This binder was a nanobody, a single antibody domain, and its target was a bacterial rhodanese-related sulfurtransferase; the sequence used may be only one domain of it. The site posed a mixed chemical problem. Much of it was a strand surface where greasy and aromatic side chains lay among lysines, so a binder had to cover apolar surface without stranding charge. Along its edges sat several acidic residues, which could pair with basic groups but might repel acidic ones. Between these regions, a loop offered polar side chains and exposed backbone.

Every structure described here, and every gain, loss or tie, was a computational estimate, not a laboratory measurement.

Target sequence: MENTGSILKRLQDWYVSRCNDDWEHTYGVFITNIDNPGWSLKVELKDTPLYELAFKEIKIQRSEENDWIICKVEEGNFQGYAGPNNLEELLSIFLDWAEENDR

Starting nanobody sequence: QVQLVESGGGLVQPRGSLRLSCAASGFTDSIVDMSWYRQAPGKEREMVSTILPWFGKTNYSDSVKGRFTISRDNAKNTVYLHMNSLKPEDTAVYYCNAYTGNSRPWGQGTQVTVSS

Computed backbone of the complex, before any changes:
């Protein structure tokens, strides 16, 4: 049985599912870095099934100094931030939410 | 949509102290991090200190550790840089910066001069 659940593949699949010759020319997925150090994930949700859906804010700080995650939905965007080693977990939080609500 | 205004720069003697302020206005709930940078004449701009408001997590460049402290007043949406034990090599224009998820606005800069 082929495993198709890699985070990169799931992100790609979600992005492709949003492409309709309109959304992808105005909106998108953005990954960059922040100064302290870490990752920023922004996913623009307007004109997707996720727009205006509830998202319970996540604030996690673990014992290691750089081991943290924040996720929220604000201004029509999923906004995730995480410490340097938490990019995969950050993406999984978005993808789990998106896939659970894509019904 | 976030605006930053710096203040507190000036001329100071070696081993002296200064407090810089960076007041944020506009849609400040969008701020992810705030940082101080500096640029000395003929040098590249360098990071001095950062703060993550949600956790109060701070970082410092090695050149200022133990001498500078970044802090935040949530009620006033203001970040401070407390500079102690100042040295001539701290002479620079100090800039405040914020990341909002959409943009990285900068303040106008404030001059700090440490007389030699």
């Amino acid at each position: 049985m082929e495993n198709t659940g890699s985070i990169l593949k799931r992100l790609q699949d979600w992005y492709v599912s949003r492409c309709n010759d309109d959304w992808e020319h105005t909106y998108g997925v953005f990954i960059t870095n922040i100064d302290n150090p870490g990752w920023s994930l922004k996913v623009e949700l307007k004109d997707t099934p996720l727009y205006e859906l509830a998202f319970k804010e996540i604030k996690i700080q673990r014992s290691e100094e750089n081991d943290w995650i924040i996720c929220k939905v604000e201004e029509g965007n999923f906004q995730g931030y995480a410490g340097p080693n938490n990019l995969e977990e950050l993406l999984s939080i978005f993808l789990d939410w998106a896939e659970e609500n894509d019904r | 949509q976030v605006q930053l205004v710096e203040s507190g720069g000036g001329l100071v003697q070696p081993r002296g102290s200064l407090r810089l302020s960076c007041a944020a206005s506009g849609f400040t709930d969008s701020i992810v991090d705030m940082s101080w940078y500096r640029q000395a004449p003929g040098k590249e701009r360098e990071m001095v200190s950062t703060i993550l408001p949600w956790f109060g997590k701070t970082n410092y460049s090695d050149s200022v550790k133990g001498r500078f402290t970044i802090s935040r007043d949530n009620a006033k949406n203001t970040v401070y840089l407390h500079m102690n034990s100042l040295k001539p090599e701290d002479t620079a224009v100090y800039y405040c910066n914020a990341y909002t998820g959409n943009s990285r606005p900068w303040g106008q800069g404030t001059q700090v001069t440490v007389s030699s």

Residues are numbered sequentially along each chain, not by an antibody scheme.

In the starting model, the binder's second loop (CDR2) did much of the covering. Its Phe55 lay against the target's Ile60, Gln61, Trp68 and Ile70, its Trp54 touched Ile70 and Tyr81, and its Leu52 touched Asn36 and Trp68. The binder's Arg104, in CDR3, formed a salt bridge with the target's Asp35. This design was the first reference; each mutant below was compared with the reference of its moment.

## Mutant 1: Leu52Ile and Lys57Ile

These two CDR2 edits together made a better predicted binder. Binder residue 52 kept its contacts with the target's Asn36 and Trp68. At 57, lysine had touched the target's Glu65 and Asn66, with a hydrogen bond to Asn66; isoleucine touched Glu64, Glu65 and Trp68 instead. The backbone hydrogen bond from 57 to Asn36 survived. Apolar contact with Trp68 may have repaid the lost polar one, though the edits were not separated. Both entered the reference.

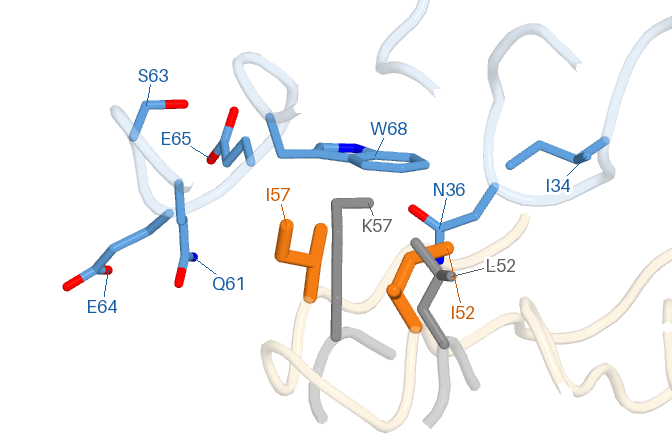
Leu52Ile and Lys57Ile near the target's Asn36, Glu64, Glu65 and Trp68, with the old side chains gray, the new ones orange and the target's residues blue. Each close-up shows one of several predicted models, with close polar atoms joined by dashes; some don't hold up in repeat predictions, and the text doesn't count them.

## Mutant 2: Phe55Leu and Ile57Asn

With both CDR2 edits, the mutant was predicted to bind worse. The binder's Phe55 had covered the target's Ile60, Gln61, Trp68 and Ile70; Leu55 reached only Gln61 and Trp68. Asn57 kept contact with Glu65 but lost Glu64, Trp68 and the backbone hydrogen bond to Asn36. Less apolar coverage is a plausible reason, with the blame unassigned between the edits. The reference stayed as it was.

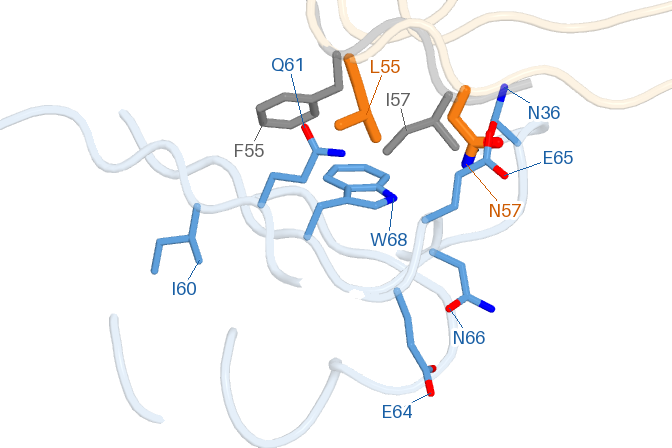
Phe55Leu and Ile57Asn, with the target's Asn36, Ile60, Gln61, Glu65 and Trp68 among the residues drawn.

## Mutant 3: Phe55Leu and Tyr99Leu

This pair, one edit in CDR2 and one in CDR3, was computed to be strongly unfavorable. In the reference, the binder's Phe55 covered the apolar patch around the target's Trp68, while its Tyr99 touched Ile34, Ser40 and Tyr81 and hydrogen-bonded to Ser40. The mutant's modelled placement was too uncertain to read new contacts from. Both edits removed an aromatic ring, which may have cost contact area. Neither was kept.

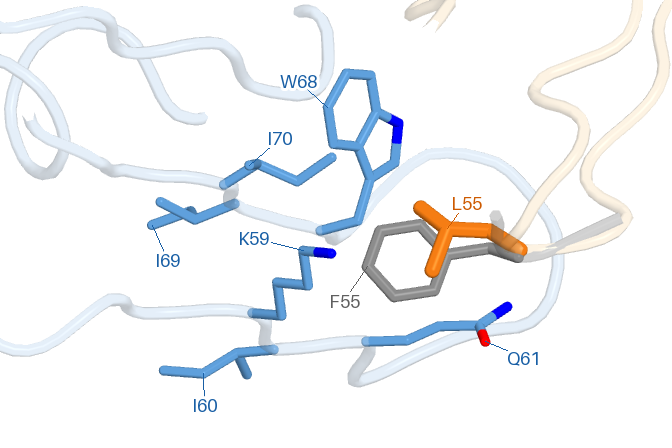
Phe55Leu laid onto the earlier design's pose, near the target's Lys59, Ile60, Gln61, Trp68 and Ile70.

## Mutant 4: Asn59Leu

This single CDR2 edit gave a much poorer predicted binder. The binder's Asn59 had made only light contact with the target's Asn36 and Pro37, so the size of the loss was not obvious from the reference. No reliable pose emerged for the mutant. One inference is that this polar stretch of the target disfavored a greasy side chain unable to hydrogen-bond. Asn59 remained in the reference.

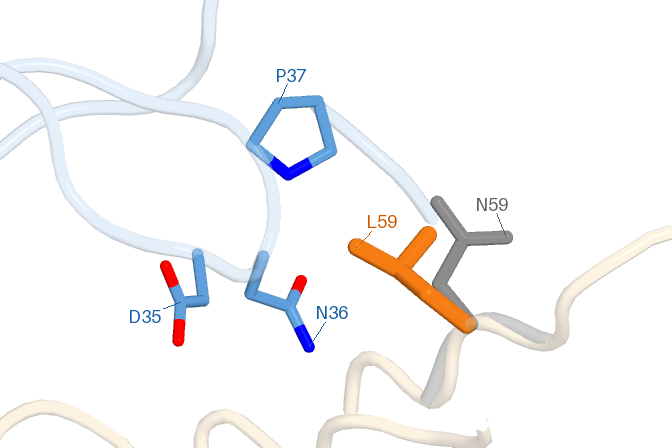
Asn59Leu laid onto the earlier design's pose, near the target's Asp35, Asn36 and Pro37.

## Mutant 5: Thr50Tyr and Phe55Tyr

The predicted effect of these two CDR2 edits was strongly negative. The binder's Thr50 had sat against the target's Asp35 and Asn36, with a hydrogen bond to Asn36, and its Phe55 had covered Ile60, Gln61, Trp68 and Ile70. The model could not place the mutant dependably. Tyrosine is far bulkier than threonine, so crowding at 50 is possible; at 55, a hydroxyl was added to a ring facing largely apolar surface. The reference did not change.

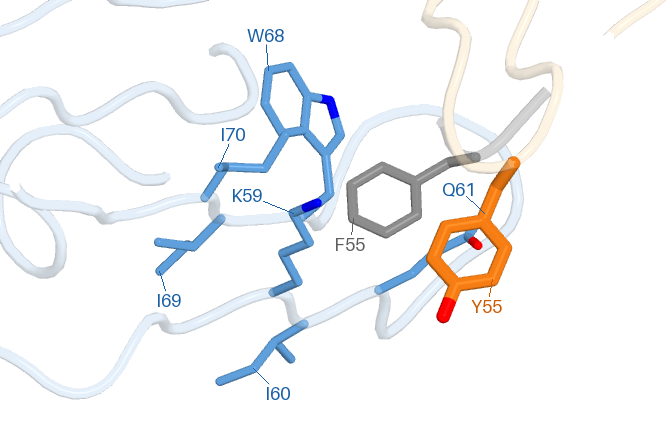
Phe55Tyr laid onto the earlier design's pose, with the target's Lys59, Ile60, Gln61, Trp68 and Ile70 drawn.

## Mutant 6: Ser35Phe and Phe55Tyr

Here an edit in CDR1 joined one in CDR2, and the mutant was predicted to bind far worse. The binder's Ser35 had hydrogen-bonded to the target's Asp35, which phenylalanine's side chain cannot do. Phe55 had its usual place over Trp68 and its neighbors. With no trustworthy pose, the new contacts stayed unknown. Losing a small polar group beside an acid may have hurt, but Phe55Tyr was present too. Neither edit was carried forward.

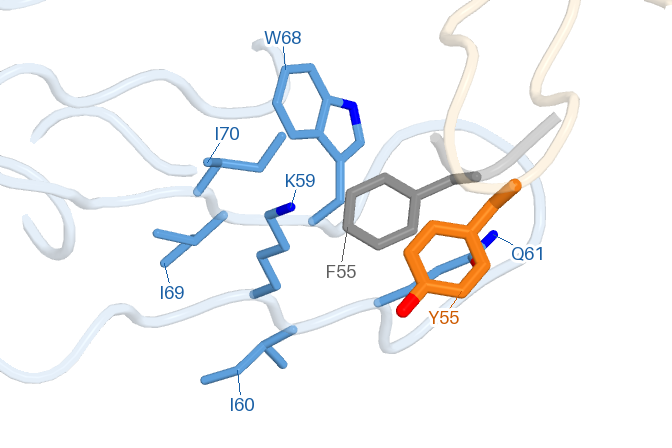
Phe55Tyr laid onto the earlier design's pose, near the target's Ile60, Gln61, Trp68, Ile69 and Ile70.

## Mutant 7: Trp54Asp and Gly101Tyr

Together, this CDR2 edit and this CDR3 edit were expected to hurt binding. On paper they gained a good deal: the binder's Asp54 formed a salt bridge with the target's Lys72, and its Tyr101 touched Lys42 and hydrogen-bonded to Ser40. The whole pose shifted, however. Phe55 lost Gln61 and Trp68, and Ile57 lost Glu65. The new polar bonds perhaps did not repay that lost coverage. The reference kept Trp54 and Gly101.

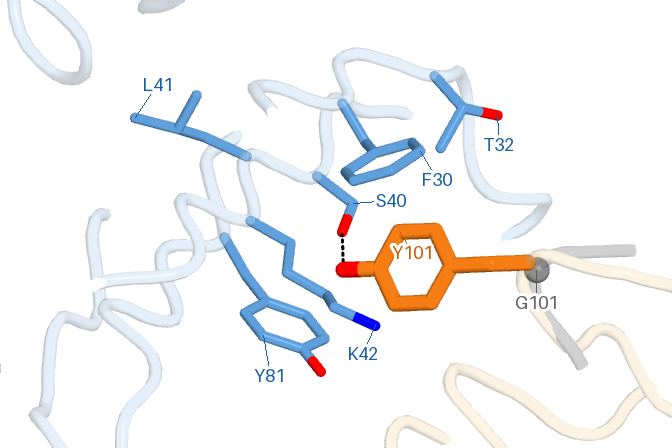
Gly101Tyr, with the old binder laid onto the new pose, near the target's Ser40, Lys42 and Tyr81.

## Mutant 8: Phe27Arg and Ile52Tyr

This mutant, edited in CDR1 and CDR2, was a far poorer predicted binder. The binder's Phe27 had no steady partner on the target in the reference, whereas its Ile52 touched Asn36 and Trp68. No pose was dependable enough to show what replaced those contacts. The larger, more polar tyrosine may have fitted poorly at 52, but the arginine edit could have contributed. The reference was unchanged.

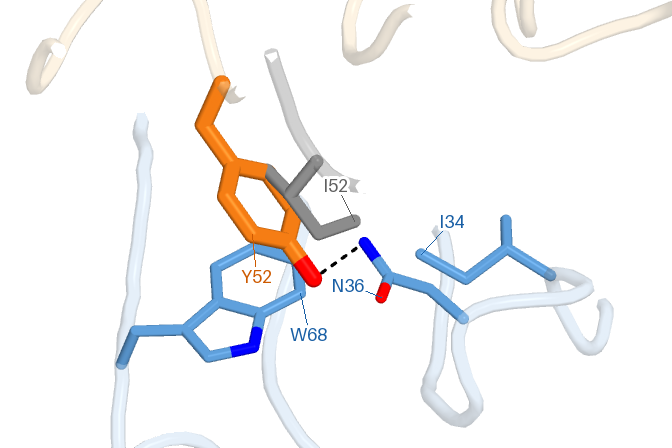
Ile52Tyr near the target's Ile34, Asn36 and Trp68.

## Mutant 9: Asp33Glu

This single CDR1 edit was predicted to bind better. The binder's Asp33 had hydrogen-bonded to the backbone of the target's Asp35, despite the like charge of that residue's side chain. Glu33 kept this bond, added one to the backbone of Asn36, and touched Ile34 and Asp35. Some contacts elsewhere disappeared, including the binder's Asn102 hydrogen bond to Lys42. The longer acidic side chain probably helped by reaching more backbone. Glu33 joined the reference.

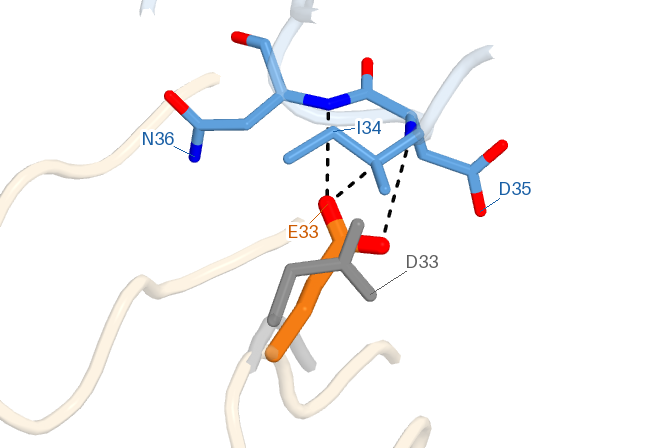
Asp33Glu near the target's Ile34, Asp35 and Asn36.

## Mutant 10: Phe55Tyr and Ile57Met

These CDR2 edits were computed to be highly unfavorable together. This time the pose could be read. The binder's Tyr55 kept Gln61 and Trp68 on the target and gained a hydrogen bond to the backbone of Glu64, but lost Lys59, Ile60 and Ile70. Met57 kept its backbone bond to Asn36 and its contact with Glu65, trading Trp68 for Asn66. Reduced apolar contact is the likeliest reading, shared between the two edits. Neither entered the reference.

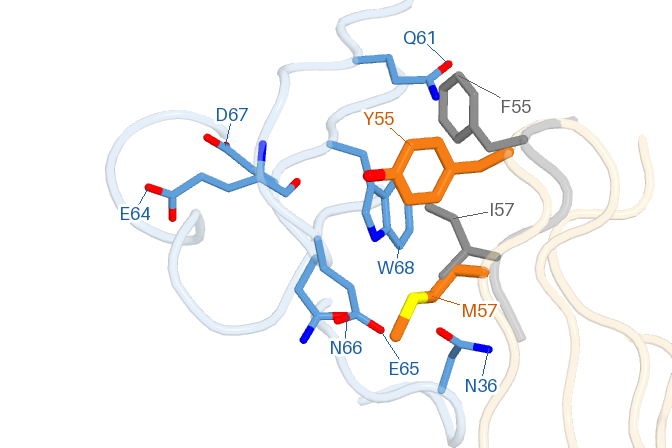
Phe55Tyr and Ile57Met, with the target's Asn36, Gln61, Glu64, Glu65, Asn66 and Trp68 drawn.

## Mutant 11: Ser35Thr and Ile57Leu

The pair, in CDR1 and CDR2, made a poorer predicted binder. The binder's residue 35 only grazed the target's Asp35 before and after. Leu57 kept the backbone hydrogen bond to Asn36 and the contact with Trp68, exchanging Glu65 for Glu64. Asn102 even gained a hydrogen bond to Glu75, while Thr50 lost contact with Asp35. These modest changes do not clearly explain the loss. The reference retained Ser35 and Ile57.

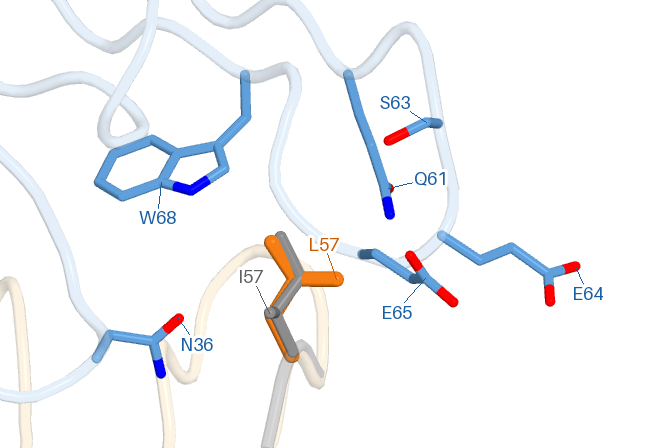
Ile57Leu near the target's Asn36, Glu64, Glu65 and Trp68.

## Mutant 12: Asp29Val

This lone CDR1 edit was predicted to bind far worse. That is surprising on charge alone: the binder's Asp29 lay near the target's Glu74 and Glu75, so removing its negative charge should have eased repulsion. The mutant had no reliable pose, and the reference contacts do not explain the result. Asp29 stayed, with its role unresolved.

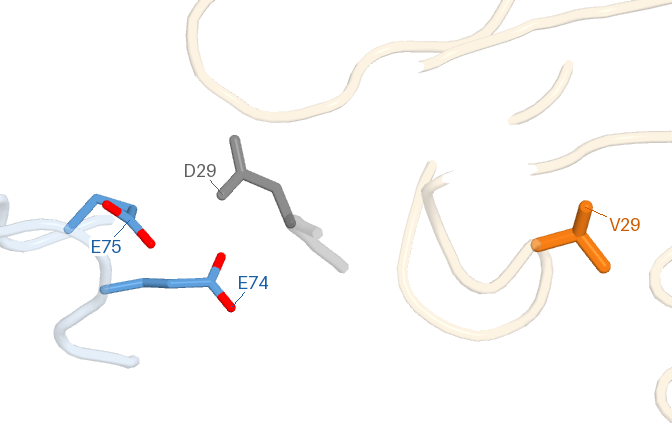
Asp29Val laid onto the earlier design's pose, near the target's Glu74 and Glu75.

## Mutant 13: Thr50Leu and Phe55Tyr

The expected effect of this CDR2 pair was strongly negative. The binder's Thr50 had touched the target's Asp35 and Asn36 and hydrogen-bonded to Asn36; leucine's side chain cannot make that bond. Phe55 had covered Lys59, Ile60, Gln61, Trp68 and Ile70. Since the mutant could not be placed with confidence, its contacts stayed unknown. A lost polar partner for Asn36 may have mattered, but the edits were not separated. The reference held.

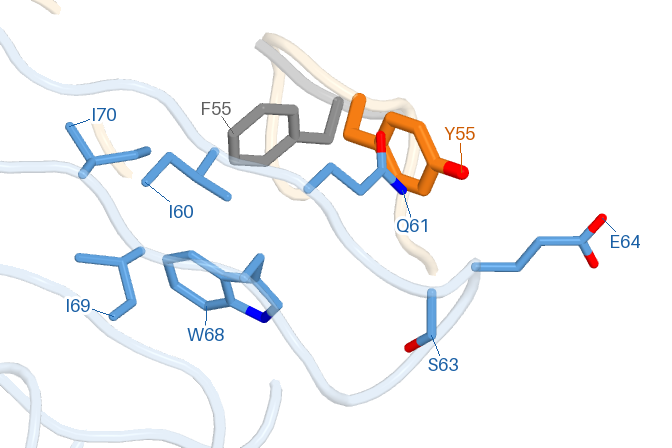
Phe55Tyr laid onto the earlier design's pose, near the target's Ile60, Gln61, Trp68 and Ile70.

## Mutant 14: Trp54Val

On its own, this CDR2 edit gave a better predicted binder. The binder's Trp54 had touched the target's Lys59, Ile70 and Lys72; Val54 kept the first two and gave up Lys72. Elsewhere, the binder's Asn102 regained a hydrogen bond to Lys42. A smaller apolar side chain seemingly sufficed beside Ile70, without a large ring among lysines. Val54 entered the reference.

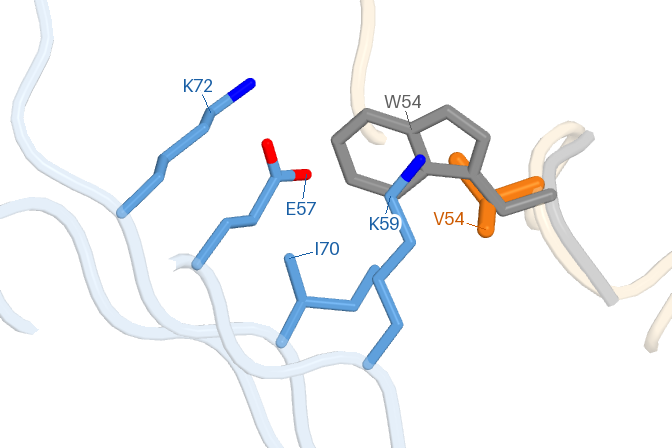
Trp54Val near the target's Glu57, Lys59, Ile70 and Lys72.

## Mutant 15: Ile57Lys and Gly101Pro

With one edit in CDR2 and one in CDR3, the mutant was predicted to bind much worse. Yet the binder's Lys57 kept its backbone bond to Asn36, touched Asn36, Glu65, Asn66 and Trp68, and hydrogen-bonded to Asn36 and Asn66. Pro101 touched Gln79 in place of Gly101's slight contacts with Lys42 and Tyr81. Contacts alone do not account for the drop; proline's restriction of the backbone is one possible cost. Both edits were dropped.

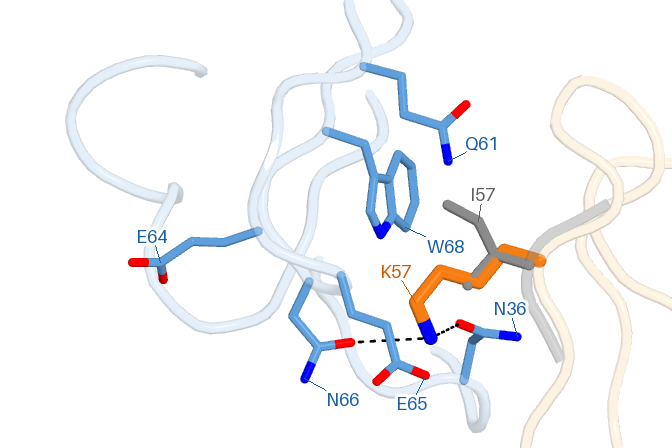
Ile57Lys, with the target's Asn36, Glu64, Glu65, Asn66 and Trp68 drawn.

## Mutant 16: Ile51Val

This CDR2 edit was computed to be neutral. The binder's Ile51 had only brushed the target's Asn36, and Val51 did the same. The two side chains are both apolar and differ little in size, which fits the absence of a predicted change. The reference kept Ile51.

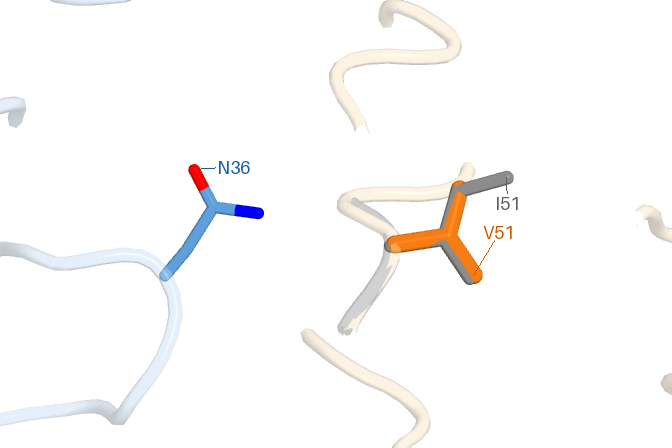
Ile51Val near the target's Asn36.

## Mutant 17: Pro53Ile and Tyr99Phe

These edits, in CDR2 and CDR3, left predicted binding about the same. Binder residue 53 had no steady target contact either way. Phe99 kept Tyr99's contacts with the target's Ile34, Ser40 and Tyr81 but lost the hydrogen bond to Ser40, while the binder's Ser35 gained one to Asp35. The aromatic ring at 99 may matter more than its hydroxyl, although the paired edit blurs this. The reference was not replaced.

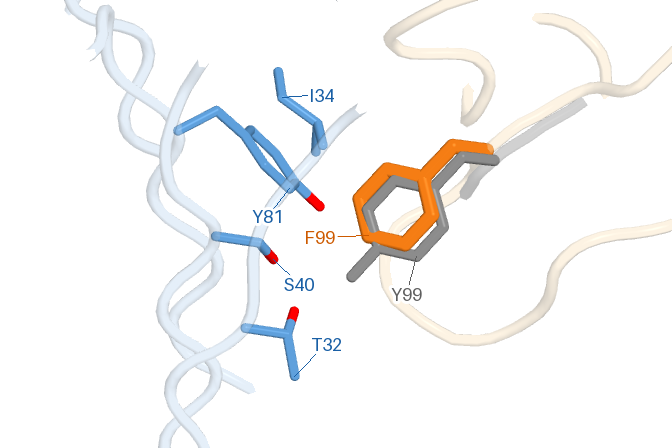
Tyr99Phe near the target's Thr32, Ile34, Ser40 and Tyr81.

## The best design and what this target wants

The overall best was the reference reached with Trp54Val. It carried Asp33Glu, Leu52Ile, Trp54Val and Lys57Ile, and was predicted to bind far better than the starting design, with moderate confidence in its modelled interface.

Final nanobody sequence: QVQLVESGGGLVQPRGSLRLSCAASGFTDSIVEMSWYRQAPGKEREMVSTIIPVFGITNYSDSVKGRFTISRDNAKNTVYLHMNSLKPEDTAVYYCNAYTGNSRPWGQGTQVTVSS

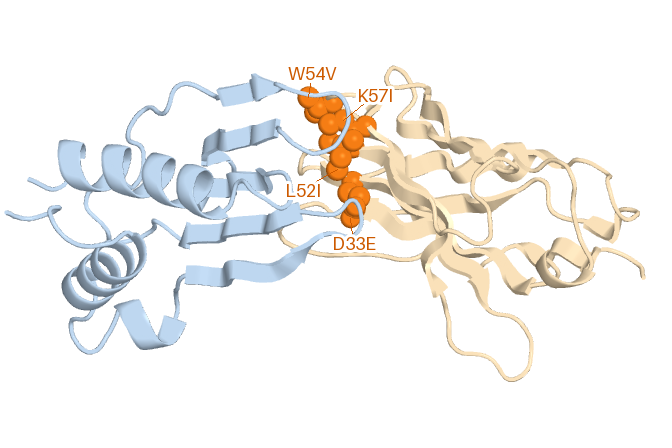
The whole final complex, with the target pale blue, the binder pale orange and the side chains that differ from the start shown as orange spheres.

The predictions favor an apolar CDR2 core against the target's Ile60, Trp68 and Ile70. At binder position 55, they favor phenylalanine: every mutant with leucine or tyrosine there fared worse, though always alongside another edit. Position 54 suited a compact apolar valine, while 52 and 57 did best as isoleucine. Asparagine, lysine, methionine and leucine at 57 all appeared in poorer mutants, again never alone, so greasiness by itself is not a sufficient rule.

Around the target's Asp35 and Asn36, polar side chains with the right reach are favored. Glu33 was supported by a single edit, as was keeping Asn59 rather than leucine. Small Thr50 and Ser35 look worth keeping, with less certainty. In CDR3, an aromatic residue at 99 seems preferable to leucine, and Arg104 offers a charge match to Asp35, though it was never tested. Asp29 should stay, even though its nearness to Glu74 and Glu75 makes the reason unclear.

What to avoid, on these predictions, is shrinking or adding polarity to the ring at 55, putting leucine at 59, or trusting a new salt bridge or hydrogen bond to repay lost apolar coverage.